Nanobody changes at the surface of an IS3 family transposase

The surface covered by this nanobody (VHH) consists of a loop and the neighbouring helices of an IS3 family transposase from Paenibacillus. All structures and binding effects here come from evaluating computer-modelled interfaces, and none has been measured.

Target, possibly a single domain of the protein: MKRKSLERDAPAKKLTLRAYRRYEGKYGYRQLQLFLQQDDGVWMNHKKVLRLMQELGIQSRVRWKRRY

Starting nanobody: QVQLVESGGGSVQAGGSLRLSCAASGYTDSLGFMGWFRQAPGKEREGVAALDTGDGTTYYADSVKGRFTVSLDNAKNTVYLQMNSLKPEDTALYYCAANRKDNGGYMTLDNVDYWGQGTQVTVSA

Co-folded model of the target and the binder:
Amino acid sequence: MKRKSLERDAPAKKLTLRAYRRYEGKYGYRQLQLFLQQDDGVWMNHKKVLRLMQELGIQSRVRWKRRY
Amino acid sequence: QVQLVESGGGSVQAGGSLRLSCAASGYTDSLGFMGWFRQAPGKEREGVAALDTGDGTTYYADSVKGRFTVSLDNAKNTVYLQMNSLKPEDTALYYCAANRKDNGGYMTLDNVDYWGQGTQVTVSA
């Protein structure tokens, strides 16, 4: 099967993953949107951040605070 | 192709206002982000404000929040930057920028598809 050698979203995925890891996976796509702007100078729609997180197989751990 | 033409630059005193315009022509239906960057002498180009044409979401640099407003007139394919309460540190060459819809739905300095030629804004004390 032929792979896309020039994936259009590769730079955005790297930035999204870096932001996610910088904050230890604690935050979801809305907070990552703000951190991308704050930390990296990137303006990205929150829907795209969500899609990239899904493609990367990462998700927020914000539910750690839920009761049993 | 898309061409971007800025206008509305000029000189004002601190506290004044200007409205920049950026008229887009060509294959404008392909545009998904439109916005503004600026570059002061001796500094790197930086993002000022942008608008996602899909849902109208706006973005602002912290230094301009509350003072600048980006907007779009779809009928004219023109993005505006209303600049109020101008400060000397806003002095810069202001560039219109646009990205195609298929360029991922984000904007940063490194992924702009089309640039305008720039319009000078000078704010004196």

Residues are numbered sequentially along each chain, not by an antibody scheme. At the start, the binder's CDR2 and CDR3 lie along target loop residues G41 to N45, with CDR3 also reaching the helical A12 and K48. Each variant is compared with the parent sequence, meaning the best design up to that point.

1. The backbone of binder G105, in CDR3, hydrogen-bonds to the backbone of target N45. What does G105->L do? Result: It is expected to hurt binding greatly, and the parent sequence stays. The model cannot place this variant reliably. Leucine may crowd the loop or restrict its backbone in this sequence, but there are no dependable contacts to check that against.

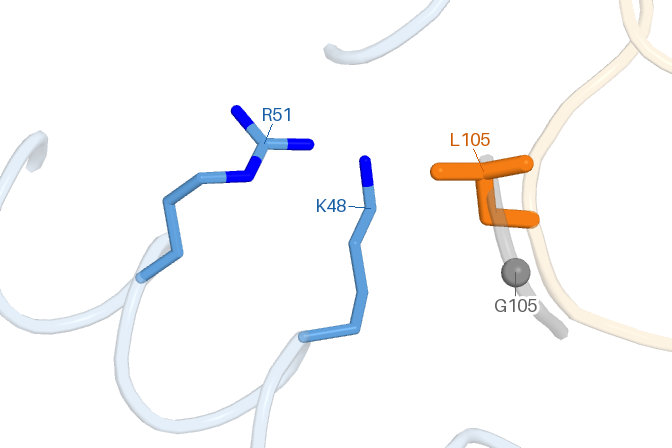
G105->L near target K48 and R51, with the old side chain gray, the new one orange and target residues blue, as in every close-up. These views use one predicted model apiece and draw its polar contacts as dashes; a bond that most other predictions lack is treated as absent in the text.

2. Binder M107, also in CDR3, forms a backbone-to-backbone hydrogen bond with target W43. How does M107->F fare? Result: The variant is more likely to bind, by the model, and becomes the parent sequence. The hydrogen bond remains, and the phenyl ring now rests against W43. This added nonpolar contact probably accounts for the gain.

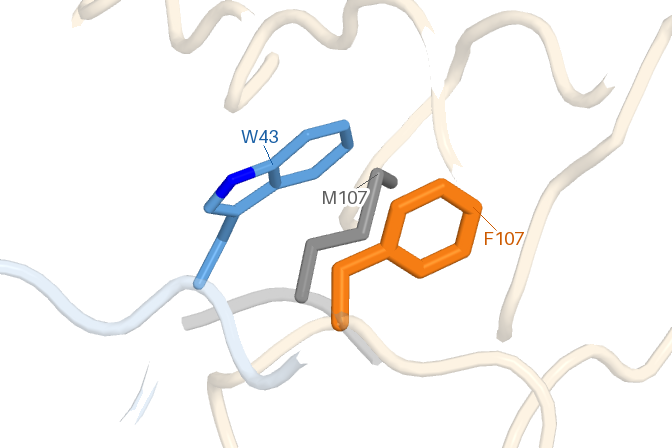
M107->F beside target W43.

3. Binder F107 meets target W43 through both backbone and side chain. What follows from F107->P? Result: Predicted binding falls sharply, and the change is dropped. No trustworthy docked arrangement emerges. Proline lacks a backbone NH and constrains the chain, so it plausibly disrupts the pairing with W43.

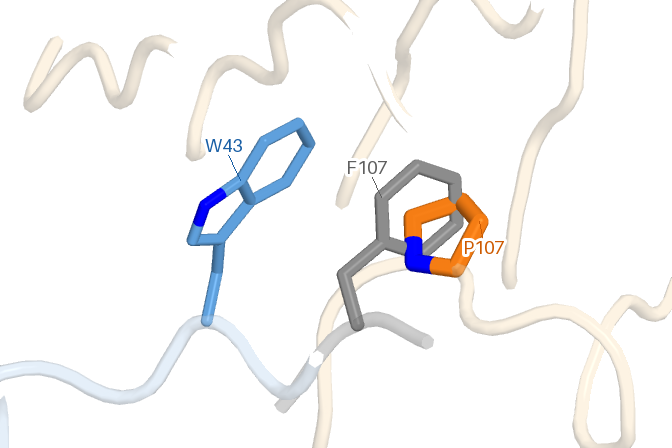
F107->P beside target W43, with the variant laid onto the earlier design's pose.

4. With binder F107 lying against target W43, what is the effect of a larger ring system, F107->W? Result: This is expected to hurt, so phenylalanine stays. Tryptophan keeps both the hydrogen bond and the side-chain contact with W43. The contacts do not explain the loss, though the indole may fit the space less well.

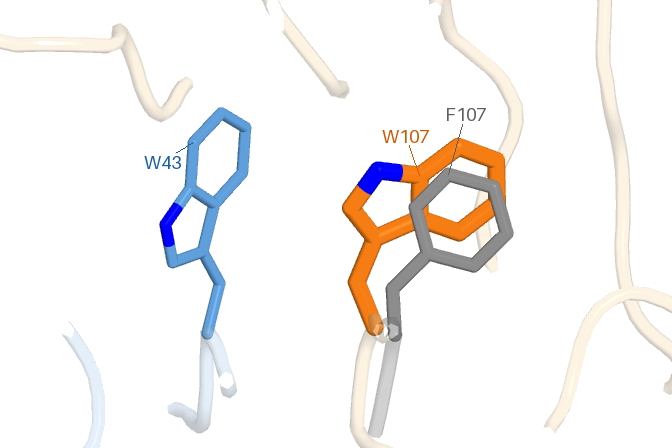
F107->W beside target W43.

5. Binder Y106, in CDR3, nestles among target A12, L15, V42 and M44. What happens with Y106->M? Result: The model makes binding far less likely, and tyrosine is retained. The variant has no well-defined position on the target. Hydrophobicity alone seems insufficient here, perhaps because a flexible chain cannot cover this patch as a flat ring does.

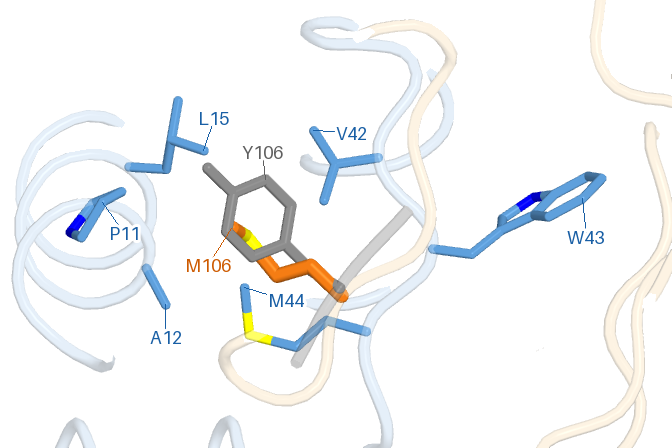
Y106->M among target P11, A12, L15, V42, W43 and M44.

6. The same nonpolar target patch surrounds binder Y106. How does Y106->D compare? Result: It is expected to hurt and is not kept. The binder shifts, with D106 forming salt bridges to target R8 and K48 and touching M44 and K48. Binder N103 gains hydrogen bonds to R8, and binder D52 gains one to target N45, while binder T108 loses its contacts with target G41 and V42. The new polar contacts apparently repay only part of the lost packing.

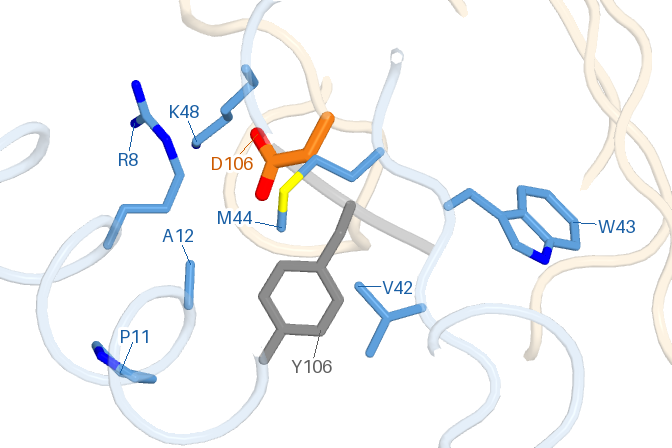
Y106->D with target R8, P11, A12, V42, W43, M44 and K48.

7. Binder T108, in CDR3, hydrogen-bonds to the backbone of target G41 and touches V42. What comes of T108->S? Result: The change is expected to help and joins F107 in the parent sequence. Serine keeps the V42 contact but not the hydrogen bond, so the contacts do not explain the gain. Removing a methyl group may let the loops settle together more easily.

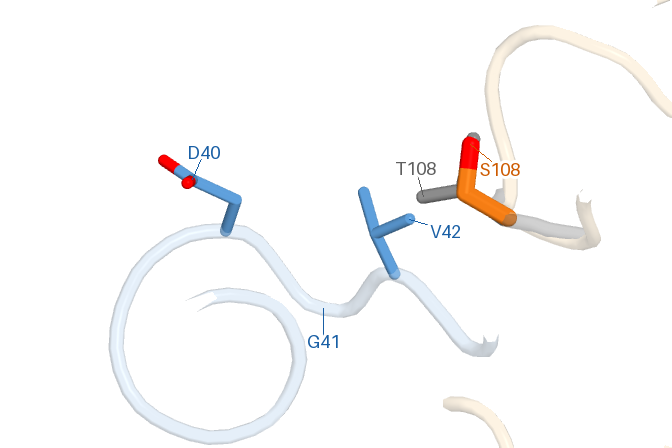
T108->S near target D40, G41 and V42.

8. The ring of binder F107 still leans on target W43. What does adding a hydroxyl, F107->Y, do? Result: By the model, this variant is much less likely to bind, and it is set aside. Both W43 contacts persist, leaving the loss unexplained. One possibility is that the hydroxyl sits in a confined space without a hydrogen-bonding partner.

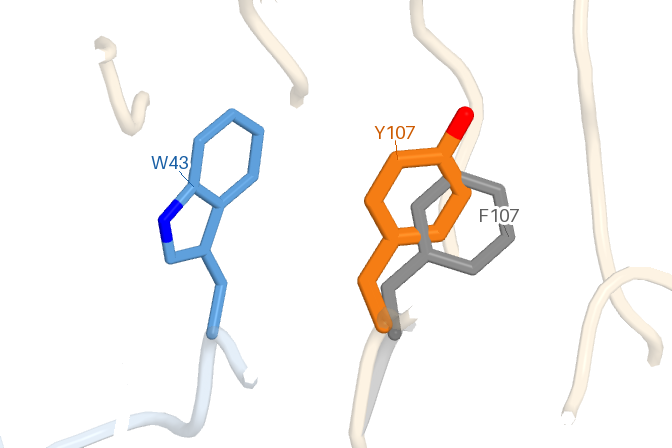
F107->Y beside target W43.

9. With S108 in place, how does F107->M, restoring the binder's original residue opposite target W43, turn out? Result: Predicted binding is about the same, and F107 stays. Methionine now touches W43 as well as keeping the backbone bond. Elsewhere, binder F37 meets W43, binder D52 hydrogen-bonds to target N45, and binder D102 touches target R8. These additions may make up for the ring, suggesting that phenylalanine's advantage depends on its surroundings.

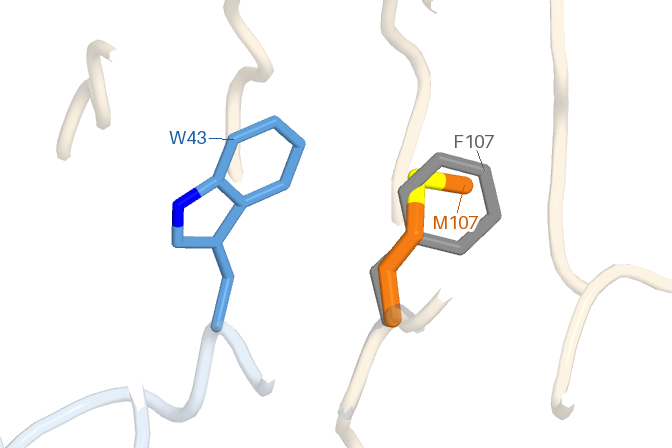
F107->M beside target W43.

10. Binder T53, in CDR2, has no persistent contact with the target. What is the effect of T53->V? Result: The change is expected to be neutral and is not carried forward. Valine makes no lasting contact either, which probably explains why replacing a hydroxyl with a methyl matters so little.

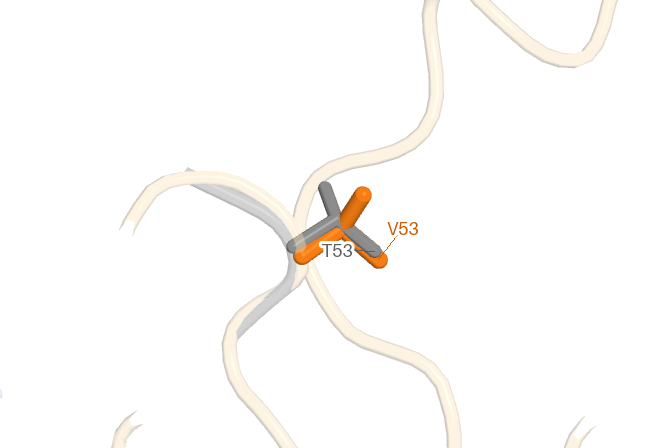
T53->V, with no target residue close enough to be drawn.

11. In the current parent sequence, binder G105 only grazes target M44 and K48. What does G105->L do in this setting? Result: The model finds binding about equally likely, so glycine remains. Leucine reaches target D9, A12, K48 and L52, and binder D52 gains a salt bridge to K48, yet these bring no net benefit. The contrast with variant 1 may arise because the parent sequence, now carrying F107 and S108, no longer uses the backbone bond from G105 to target N45.

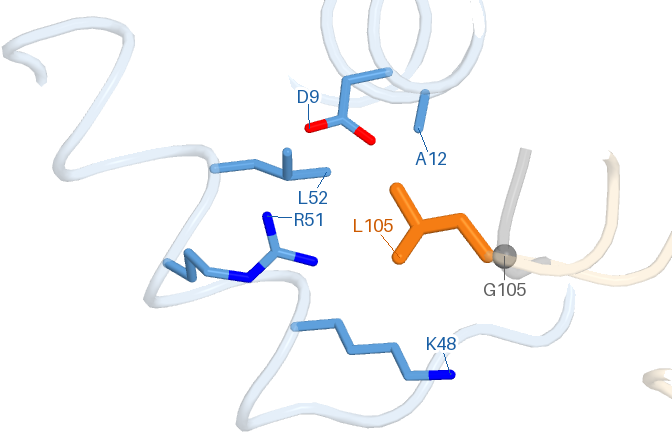
G105->L among target D9, A12, K48, R51 and L52.

12. Binder D52, in CDR2, hydrogen-bonded to target N45 at the start but now has no consistent partner. How does D52->E fare? Result: It is expected to help, and the variant becomes the parent sequence. Glutamate hydrogen-bonds to N45 and also lies against it. The extra methylene probably gives the carboxylate the reach it needs to meet the asparagine.

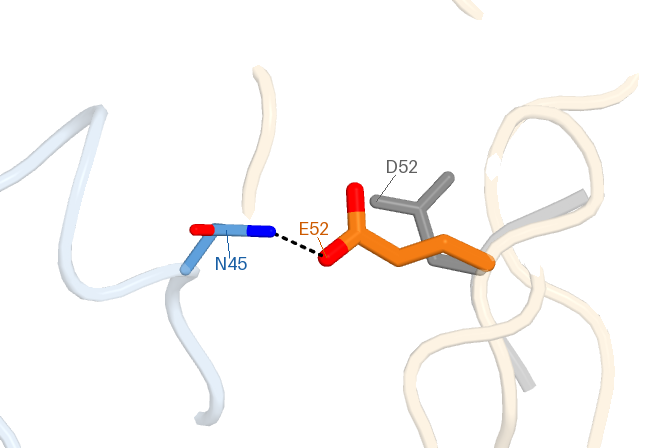
D52->E beside target N45.

13. Binder Y106 now covers target P11, A12, L15, V42 and M44. What follows from Y106->N? Result: Binding becomes far less likely in the model, and the change is discarded. Asparagine touches only V42 and M44, giving up the helical part of the patch. Like aspartate, it seems too short and polar to replace the ring, and it offers no salt bridges in exchange.

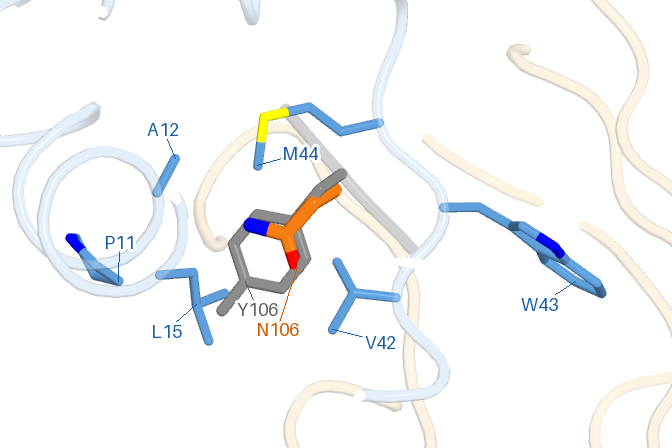
Y106->N among target P11, A12, L15, V42, W43 and M44.

14. Binder S108 sits against target V42. What happens with S108->N? Result: This is expected to hurt badly, so serine stays. The V42 contact survives, and the contacts give no clear cause. Since serine also outperforms threonine, limited room is a reasonable inference.

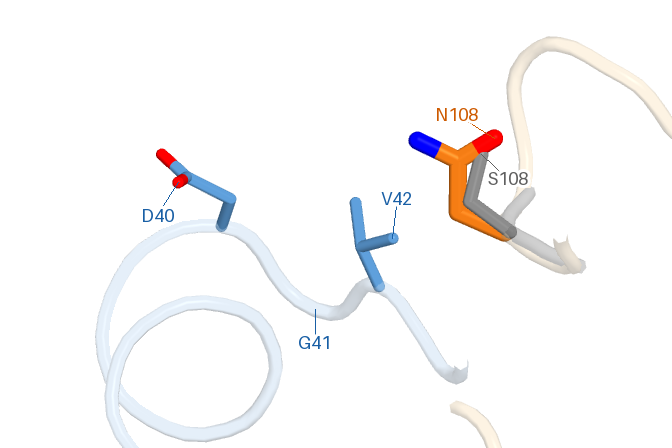
S108->N near target D40, G41 and V42.

15. Binder D102, in CDR3, touches target R8. What does lengthening it by D102->E do? Result: Predicted binding is essentially unchanged, and aspartate is kept. Glutamate makes the same contact with R8, so the added length appears to offer nothing here.

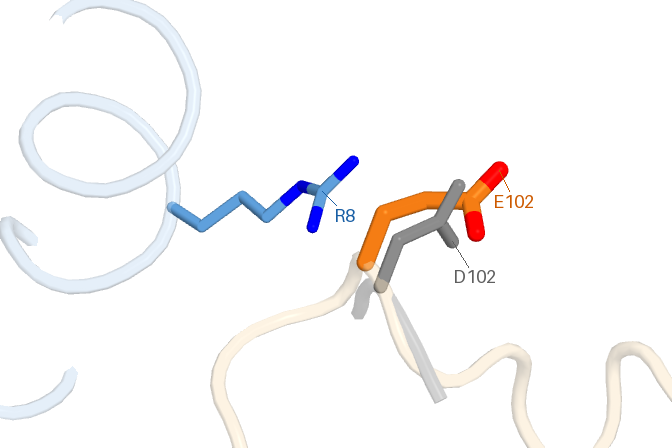
D102->E beside target R8.

16. Binder F107 retains its backbone bond and ring contact with target W43. How does F107->K compare? Result: The variant is far less likely to bind, by the model, and is not adopted. Its placement on the target is uncertain. Lysine can pair with aromatic rings, but burying its charge in this spot is probably too costly.

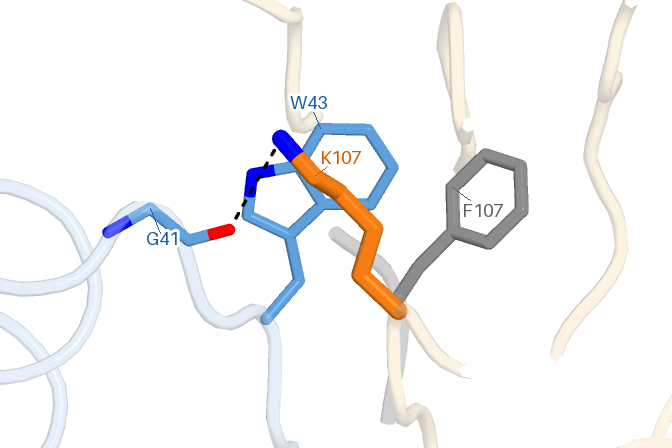
F107->K near target G41 and W43.

The best design overall is variant 12, which carries M107->F, T108->S and D52->E. By the model, it is far more likely to bind than the starting nanobody, and its interface is predicted with confidence.

Final nanobody: QVQLVESGGGSVQAGGSLRLSCAASGYTDSLGFMGWFRQAPGKEREGVAALETGDGTTYYADSVKGRFTVSLDNAKNTVYLQMNSLKPEDTALYYCAANRKDNGGYFSLDNVDYWGQGTQVTVSA

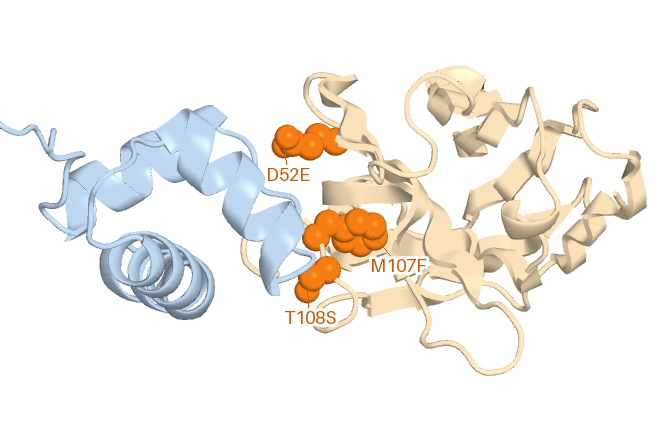
The whole final complex, with the target pale blue, the binder pale orange and the side chains that differ from the start as orange spheres.

The predictions favor a binder that follows the target loop from V42 to N45 and covers the adjacent helix. Binder position 106 does best with tyrosine, spanning target P11, A12, L15, V42 and M44. Position 107 needs a backbone able to pair with target W43 and a moderately sized nonpolar side chain, with phenylalanine favored and methionine comparable alongside S108. A small serine suits position 108 against target V42, and glutamate at 52 reaches target N45. Binder A50 against target W43, Y59 along W43 to N45, and the backbone of framework Y60 bonded to target Q37 complete the interface, though no variant tests them.

The predictions argue against methionine or short polar residues at binder position 106, against proline, lysine, tyrosine or tryptophan at 107, and against asparagine at 108. Valine at 53 and glutamate at 102 are tolerated without benefit, while leucine at 105 is neutral or very harmful depending on the rest of the sequence.